# Shaping a minibinder against a MarR family regulator

The starting design was a helical minibinder of 94 residues, set against a MarR family transcriptional regulator from Natrialbaceae.

Target: MGTALVTMSSQKQRSEPRIEPIPDELDSAQAKLVYLCLEATGGATADDLGDLLAMKQLSILSLLNTLSSEDLIERRGEEYVVAN

Starting design: SEEEIEELFREIFEIIKRRRNAAKKLVEKAKNSKSFPEILRAMFEIFIEELKEIIKEFKKRIDKERIRELYKQIKKEMKKFFKEIIEEFEKENQ

Co-folded model of the target and the binder:
């Protein structure tokens, strides 16, 4: 029963419970929108995202590359999902 | 000129139509997510940036006061549109 457990509880107290942290890399509204839509759908292809968000495929692919390079999402076959 | 105003209206109408349609698709695809309100807020922010870019193109060509009033009116109407969708979501899922 260590003090480390209490310290970890104190950290949780500073950040109110939410489904996800707000990563600094998501300052742009477009990147945030793509990330949140992947979270909400459980995964999507680039085509699905373009249709859903009314965004050009090149923009979608650029945002997916950025999110992936920051380890916020990962590719599973043709789909992208939020990284755990 | 009135021709410049009509051109501005067409550009703005196109982004309004695009964003309203995208929001309606999100209702069908993401309404069961607890992140749905945040998704719609992000889309509203994208709309505002798109609106600002269009207005920037017309700033020197149209009277500043007319542009300010148009911007305020459109922002208010689109904010209400997104807010009503979020409120409907909260009623059906709360």
């Amino acid at each position: 029963m260590g003090t480390a457990l209490v310290t970890m509880s104190s950290q949780k107290q500073r950040s109110e419970p939410r489904i996800e942290p707000i990563p600094d890399e998501l300052d742009s509204a477009q990147a945030k929108l793509v990330y949140l839509c992947l979270e909400a759908t459980g995964g999507a292809t680039a085509d699905d995202l373009g249709d859903l968000l009314a965004m050009k495929q090149l923009s979608i692919l650029s945002l997916l590359n950025t999110l992936s390079s920051e380890d916020l999402i990962e590719r599973r076959g043709e789909e992208y999902v939020v990284a755990n | 000129s009135e021709e410049e105003i009509e051109e501005l209206f067409r550009e703005i109408f196109e982004i309004i139509k695009r964003r309203r349609n995208a929001a309606k698709k999100l209702v069908e695809k993401a309404k069961n997510s607890k992140s749905f309100p945040e998704i719609l807020r992000a889309m509203f922010e994208i709309f505002i940036e798109e609106l600002k870019e269009i207005i920037k193109e017309f700033k020197k060509r149209i009277d500043k006061e007319r542009i300010r009033e148009l911007y305020k009116q459109i922002k208010k109407e689109m904010k209400k549109f997104f807010k009503e969708i979020i409120e409907e979501f909260e009623k059906e899922n709360q």

All structures and effects on binding described here were computed, not measured.

On the binder's first helix, Leu26 and Lys29 rested on target Leu52, with Leu26 also reaching target Leu53. Arg19 and Lys25 hydrogen-bonded to the target backbone. On the second helix, Ile39, Ala42, Met43 and Ile46 gathered around target Leu33.

Each candidate was made from the best design so far, called the parent sequence. Residues belong to the binder unless marked as the target's.

## 1. R18V and I46E

The R18V/I46E variant was predicted to bind far more weakly than the parent sequence. Arg18 had lain against target Ala54, and Ile46 against target Ala29, Gln30 and Leu33, but the variant could not be placed reliably. Burying a carboxylate may have been costly, although the two mutations were not separated.

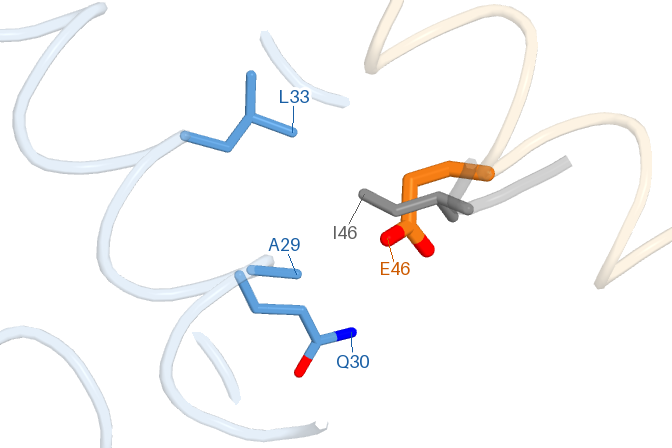
I46E beside target Ala29, Gln30 and Leu33, with the old side chain gray, the new one orange and target residues blue. Here and below, any dashes link polar atoms that lie close in one sampled model; only those that persist from model to model count as bonds in the text.

## 2. R19P and I39R

With R19P and I39R in place, predicted binding fell steeply, and no dependable arrangement emerged. Arg19 had bonded to the backbone of target Leu53, while Ile39 had covered target Leu33, Leu36 and Cys37. Proline disrupts helices and arginine suits nonpolar patches poorly, so either could have been responsible.

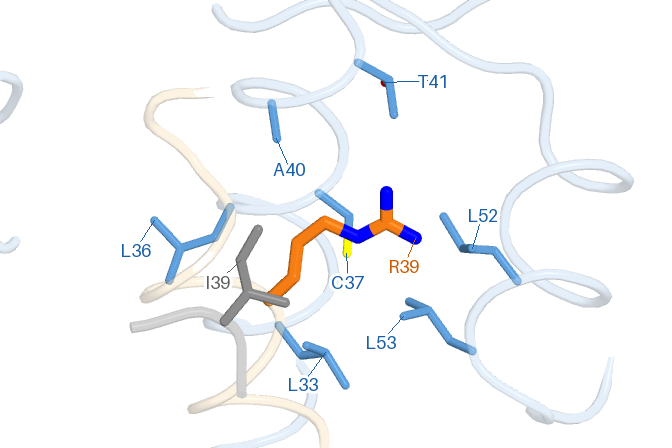
I39R laid onto the earlier pose, near target Leu33, Leu36 and Cys37.

## 3. S35L and M43F

Judged against the parent sequence, S35L with M43F diminished modelled binding. Ser35 had only grazed the target, whereas Leu35 settled on target Leu36, Glu39 and Ala40. Phe43 kept methionine's partners, target Leu33 and Leu53, but binder Leu26 lost the latter. The rigid ring may have crowded its neighbours.

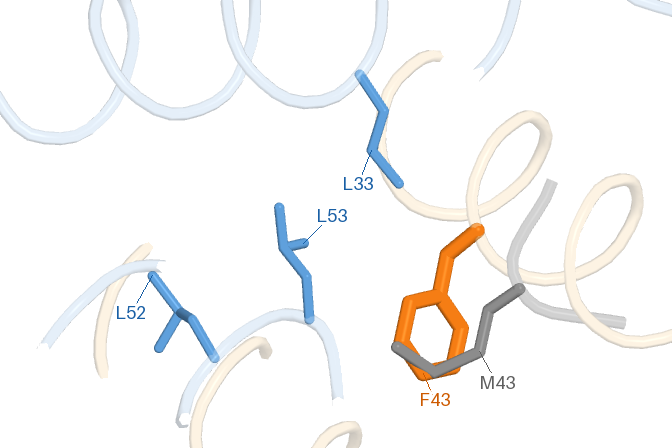
M43F with target Leu33, Leu52 and Leu53.

## 4. K34R and E38Y

When K34R and E38Y were applied, the interaction was expected to weaken. Loop position 34 made no lasting contact with either side chain. Glu38 had leaned on target Leu36, which Tyr38 merely brushed, so the larger residue apparently fitted less well.

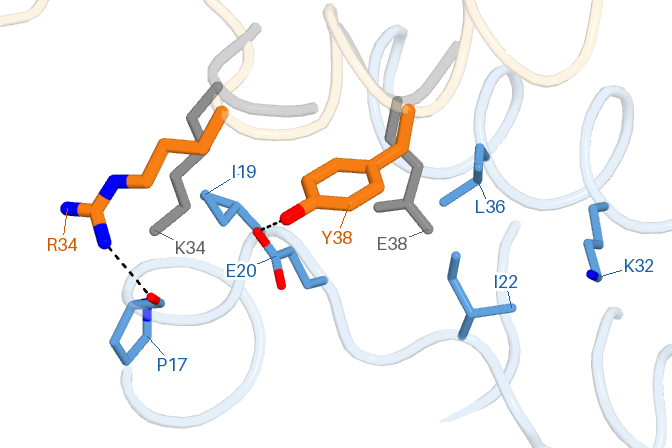
E38Y and K34R, with target residues including Ile22, Lys32 and Leu36.

## 5. E45R

The E45R variant was a weaker predicted binder than its parent. Glu45, on the second helix, had lightly touched target Ala29, and Arg45 found no stable partner. That small loss explains little, though the charge reversal may have mattered.

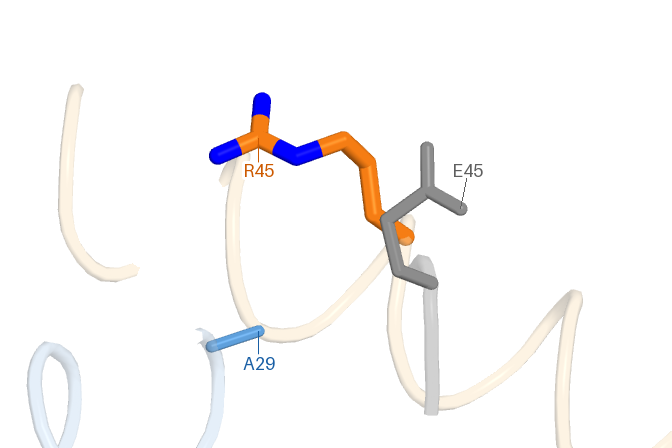
E45R beside target Ala29.

## 6. E49L

With E49L in place, predicted binding rose, and this candidate became the parent sequence. Glu49 had made no lasting contact, but Leu49 reached from the second helix onto target Glu25 and Leu26. Lys25 also gained packing against target Leu52, and Glu45 against target Ala29. Leucine probably extended the nonpolar interface while removing a negative charge near an acidic stretch.

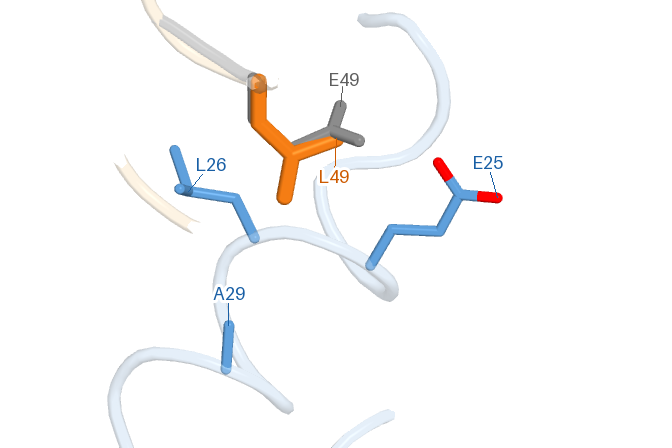
E49L near target Glu25, Leu26 and Ala29, with the old binder laid onto the new pose.

## 7. K29W and S33Y

Relative to the parent sequence, K29W with S33Y reduced computed binding. Trp29 kept target Leu52 and added target Cys37 and Thr41, while Tyr33 kept target Ala40 and also met that threonine. However, Ser35 lost a hydrogen bond to target Glu39, and Glu45 left target Ala29. The added bulk may have unsettled the fit elsewhere.

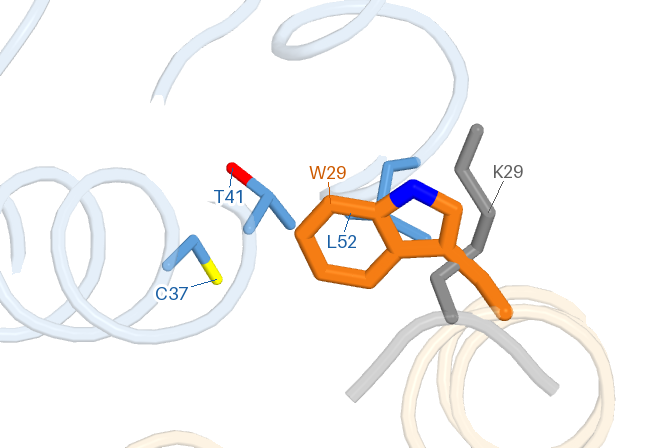
K29W with target Cys37, Thr41 and Leu52.

## 8. I46V and L49I

When I46V and L49I were applied, binding was expected to strengthen, and both were carried forward. Val46 retained target Ala29 and Gln30 but gave up target Leu26 and Leu33. Ile49 held target Glu25 and Leu26 as leucine had, and Glu38 came away from target Leu36. These contacts do not explain the gain.

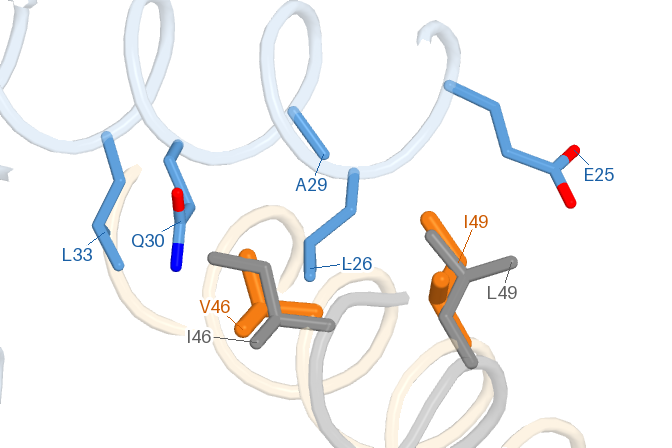
I46V and L49I with target Glu25, Leu26, Ala29, Gln30 and Leu33.

## 9. I39V and E53R

The I39V/E53R variant was a stronger predicted binder and became the parent sequence. Val39 preserved the contacts with target Leu36 and Cys37, and Val46 reached target Leu33. Glu53 had rested on target Pro23, whereas Arg53 formed a salt bridge with target Asp24 and lay against target Leu26. Complementary charge is a plausible cause, although neither mutation was tested alone.

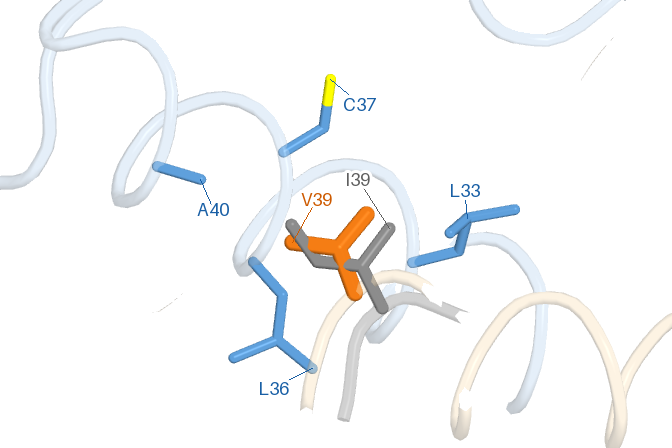
I39V among target Leu33, Leu36, Cys37 and Ala40.

## 10. R41E and I49L

With R41E and I49L in place, modelled binding stayed about level, and the parent was retained. Position 41 made no stable contact before or after. Leucine and isoleucine at 49 both covered target Glu25 and Leu26, suggesting that either shape served.

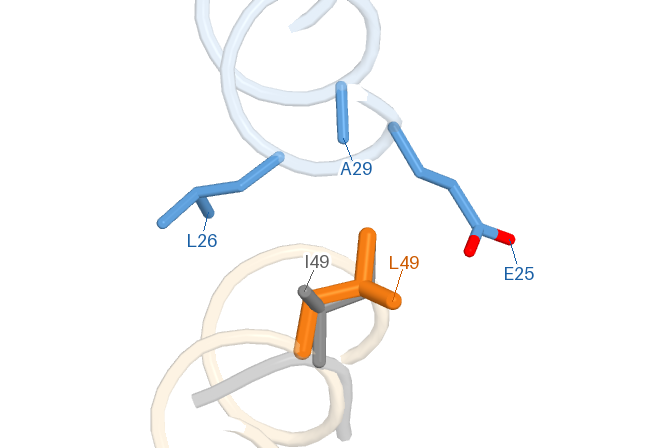
I49L beside target Glu25, Leu26 and Ala29.

## 11. R41E and E90K

Judged against the parent sequence, R41E with E90K brought essentially no predicted change, and neither was kept. Position 41 on the second helix and position 90 on the third stayed clear of the target, which probably explains why reversing their charges was tolerated.

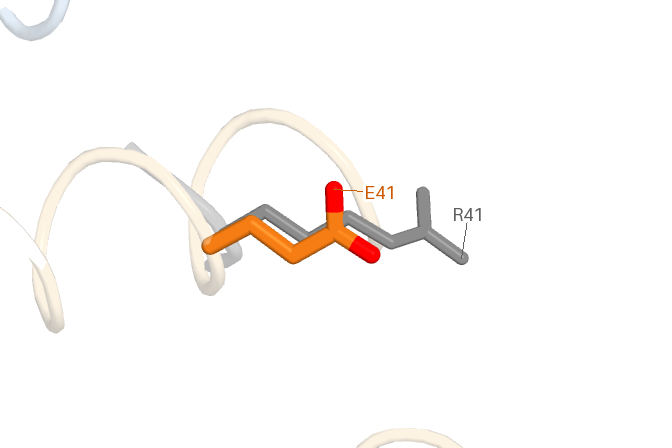
R41E, with no target residue near enough to draw.

## 12. R41E and M43F

When R41E and M43F were applied, binding was expected to weaken. Glu41 remained outside the interface, Phe43 met target Leu33 and Leu53 as methionine had, and Ala22 gained target Ala54. Phenylalanine was the likelier cause, since it had now appeared in two weaker candidates, whereas R41E had also appeared in two neutral ones.

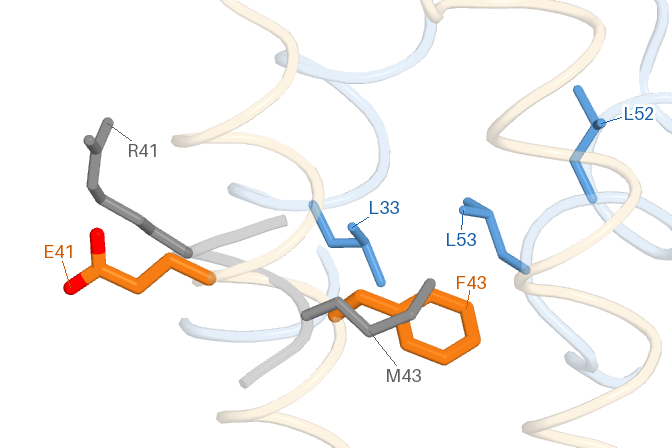
M43F and R41E, with target Leu33, Leu52 and Leu53.

## 13. L26Q

The L26Q variant was a far weaker predicted binder than the parent sequence. Leu26 had nestled against target Leu52 and Leu53, while Gln26 offered only a hydrogen bond to the backbone of target Leu52. That bond apparently could not repay the lost hydrophobic packing and the cost of drawing an amide out of water.

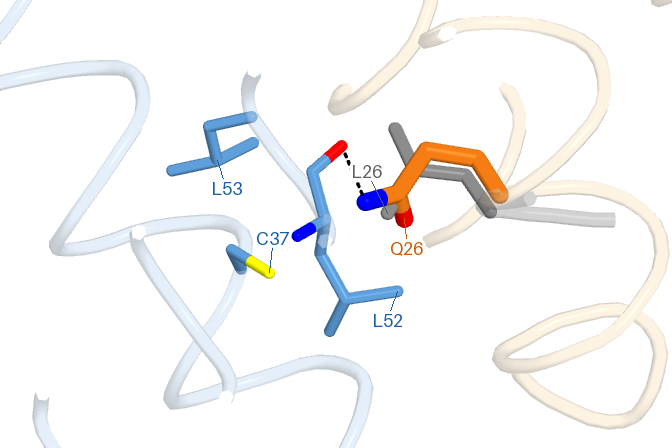
L26Q with target Cys37, Leu52 and Leu53.

## 14. V39A and M43Y

With V39A and M43Y in place, computed binding fell. Ala39 kept target Leu36 but no longer reached target Cys37. Tyr43 retained methionine's partners and bonded to the backbone of target Leu53, yet Leu26 lost target Leu52. New hydrogen bonds, here and elsewhere, seemingly failed to offset the poorer packing.

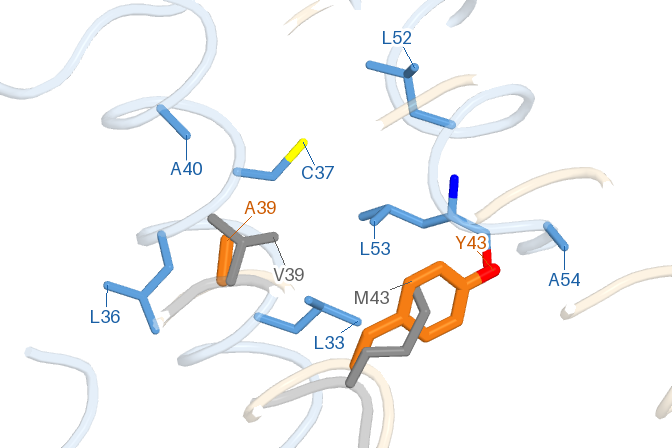
M43Y and V39A among target Leu33, Leu36, Cys37, Leu52 and Leu53.

## 15. E45G and V46W

Compared with the parent sequence, E45G with V46W greatly diminished predicted binding. Gly45 lost glutamate's contact with target Ala29 and its salt bridge to target Lys32. Trp46 exchanged target Ala29 and Leu33 for target Leu26 and Leu53. The binder shifted, and Arg53 lost its bridge to target Asp24. Tryptophan was probably too large, and glycine may also have loosened the helix.

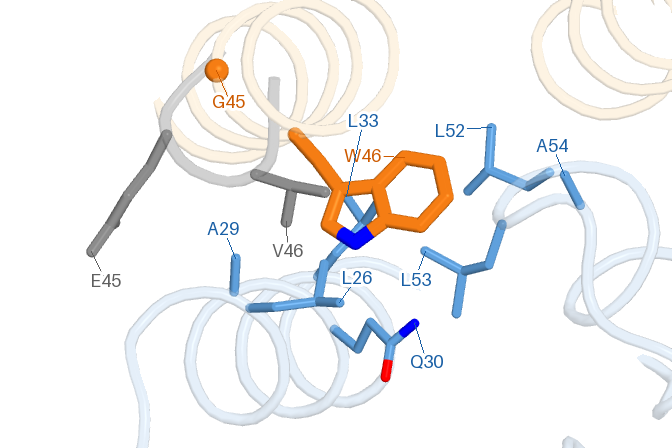
V46W and E45G with target Leu26, Ala29, Gln30, Leu33 and Leu53.

## 16. A30K and E50D

When A30K and E50D were applied, the interaction was expected to weaken. Both before and after, position 30 only skimmed target Ala40, and position 50 only skimmed target Leu26. The contacts leave this unexplained, though aspartate favors helices less than glutamate does.

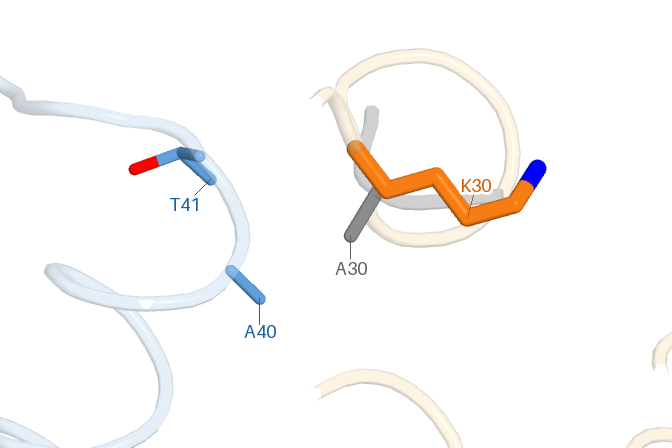
A30K near target Ala40 and Thr41.

## 17. R19Y and K25L

The R19Y/K25L variant was predicted to bind much like its parent and was not adopted. Tyr19 traded arginine's hydrogen bond to the backbone of target Leu53 for packing on target Ala54. Leu25 settled on target Asp51, which lysine had only grazed, and Arg18 bonded to the backbone of target Ala54. Gains and losses may have cancelled.

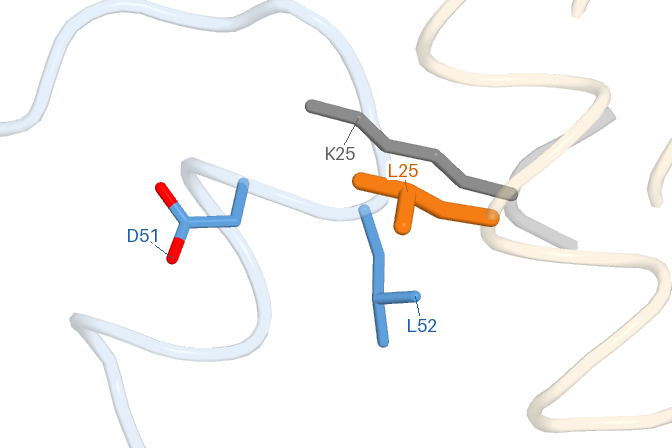
K25L beside target Asp51 and Leu52.

## 18. V39F and A42K

With V39F and A42K in place, predicted binding dropped sharply. Phe39 reached beyond valine's partners to target Leu33, Leu52 and Leu53, while Lys42 met target Leu36 in place of alanine's partner, target Leu33. The binder moved, separating Lys29 from target Leu52, Val46 from target Gln30 and Ile49 from target Glu25. The larger side chains probably wedged it out of position.

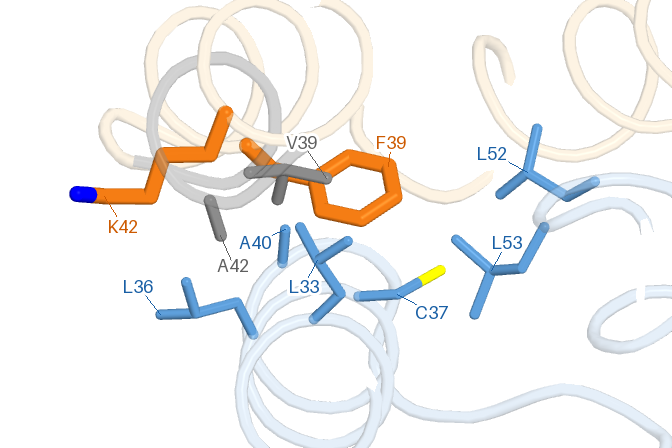
V39F and A42K among target Leu33, Leu36, Cys37, Leu52 and Leu53.

## The best design and what the target wants

Candidate 9 was best overall, with far better predicted binding than the start. It carried I39V, I46V, E49I (by way of leucine) and E53R.

Final design: SEEEIEELFREIFEIIKRRRNAAKKLVEKAKNSKSFPEVLRAMFEVFIIELKRIIKEFKKRIDKERIRELYKQIKKEMKKFFKEIIEEFEKENQ

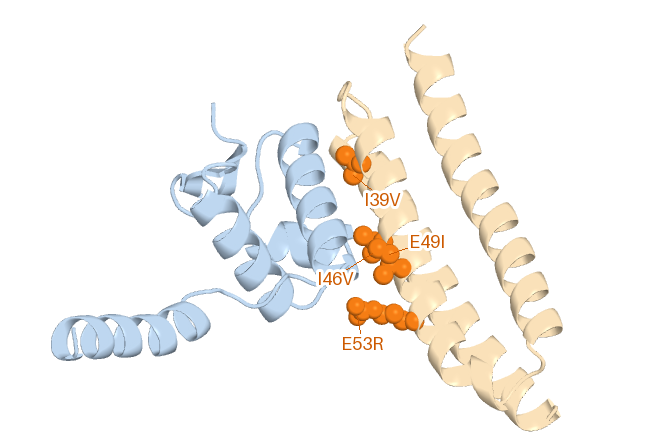
The final complex, with the target pale blue, the binder pale orange and side chains that differ from the start as orange spheres.

The predictions favored a closely fitted nonpolar core: Leu26 against target Leu52 and Leu53, Val39 against target Leu36 and Cys37, and small Ala42, flexible Met43 and compact Val46 around target Leu33. Beyond it, they favored leucine or isoleucine at 49 over target Glu25 and Leu26, and complementary charges, with Arg53 facing target Asp24 and Glu45 facing target Lys32. Positions 19, 25, 41 and 90 allowed some variation.

They disfavored designs with polar or charged residues at 26, 39, 42 or 46, aromatic rings at 39, 43 or 46, or proline or glycine in the binding helices, although most of that evidence came from paired mutations. Modest side chains that preserved the fit generally fared better than large ones that touched more of the target.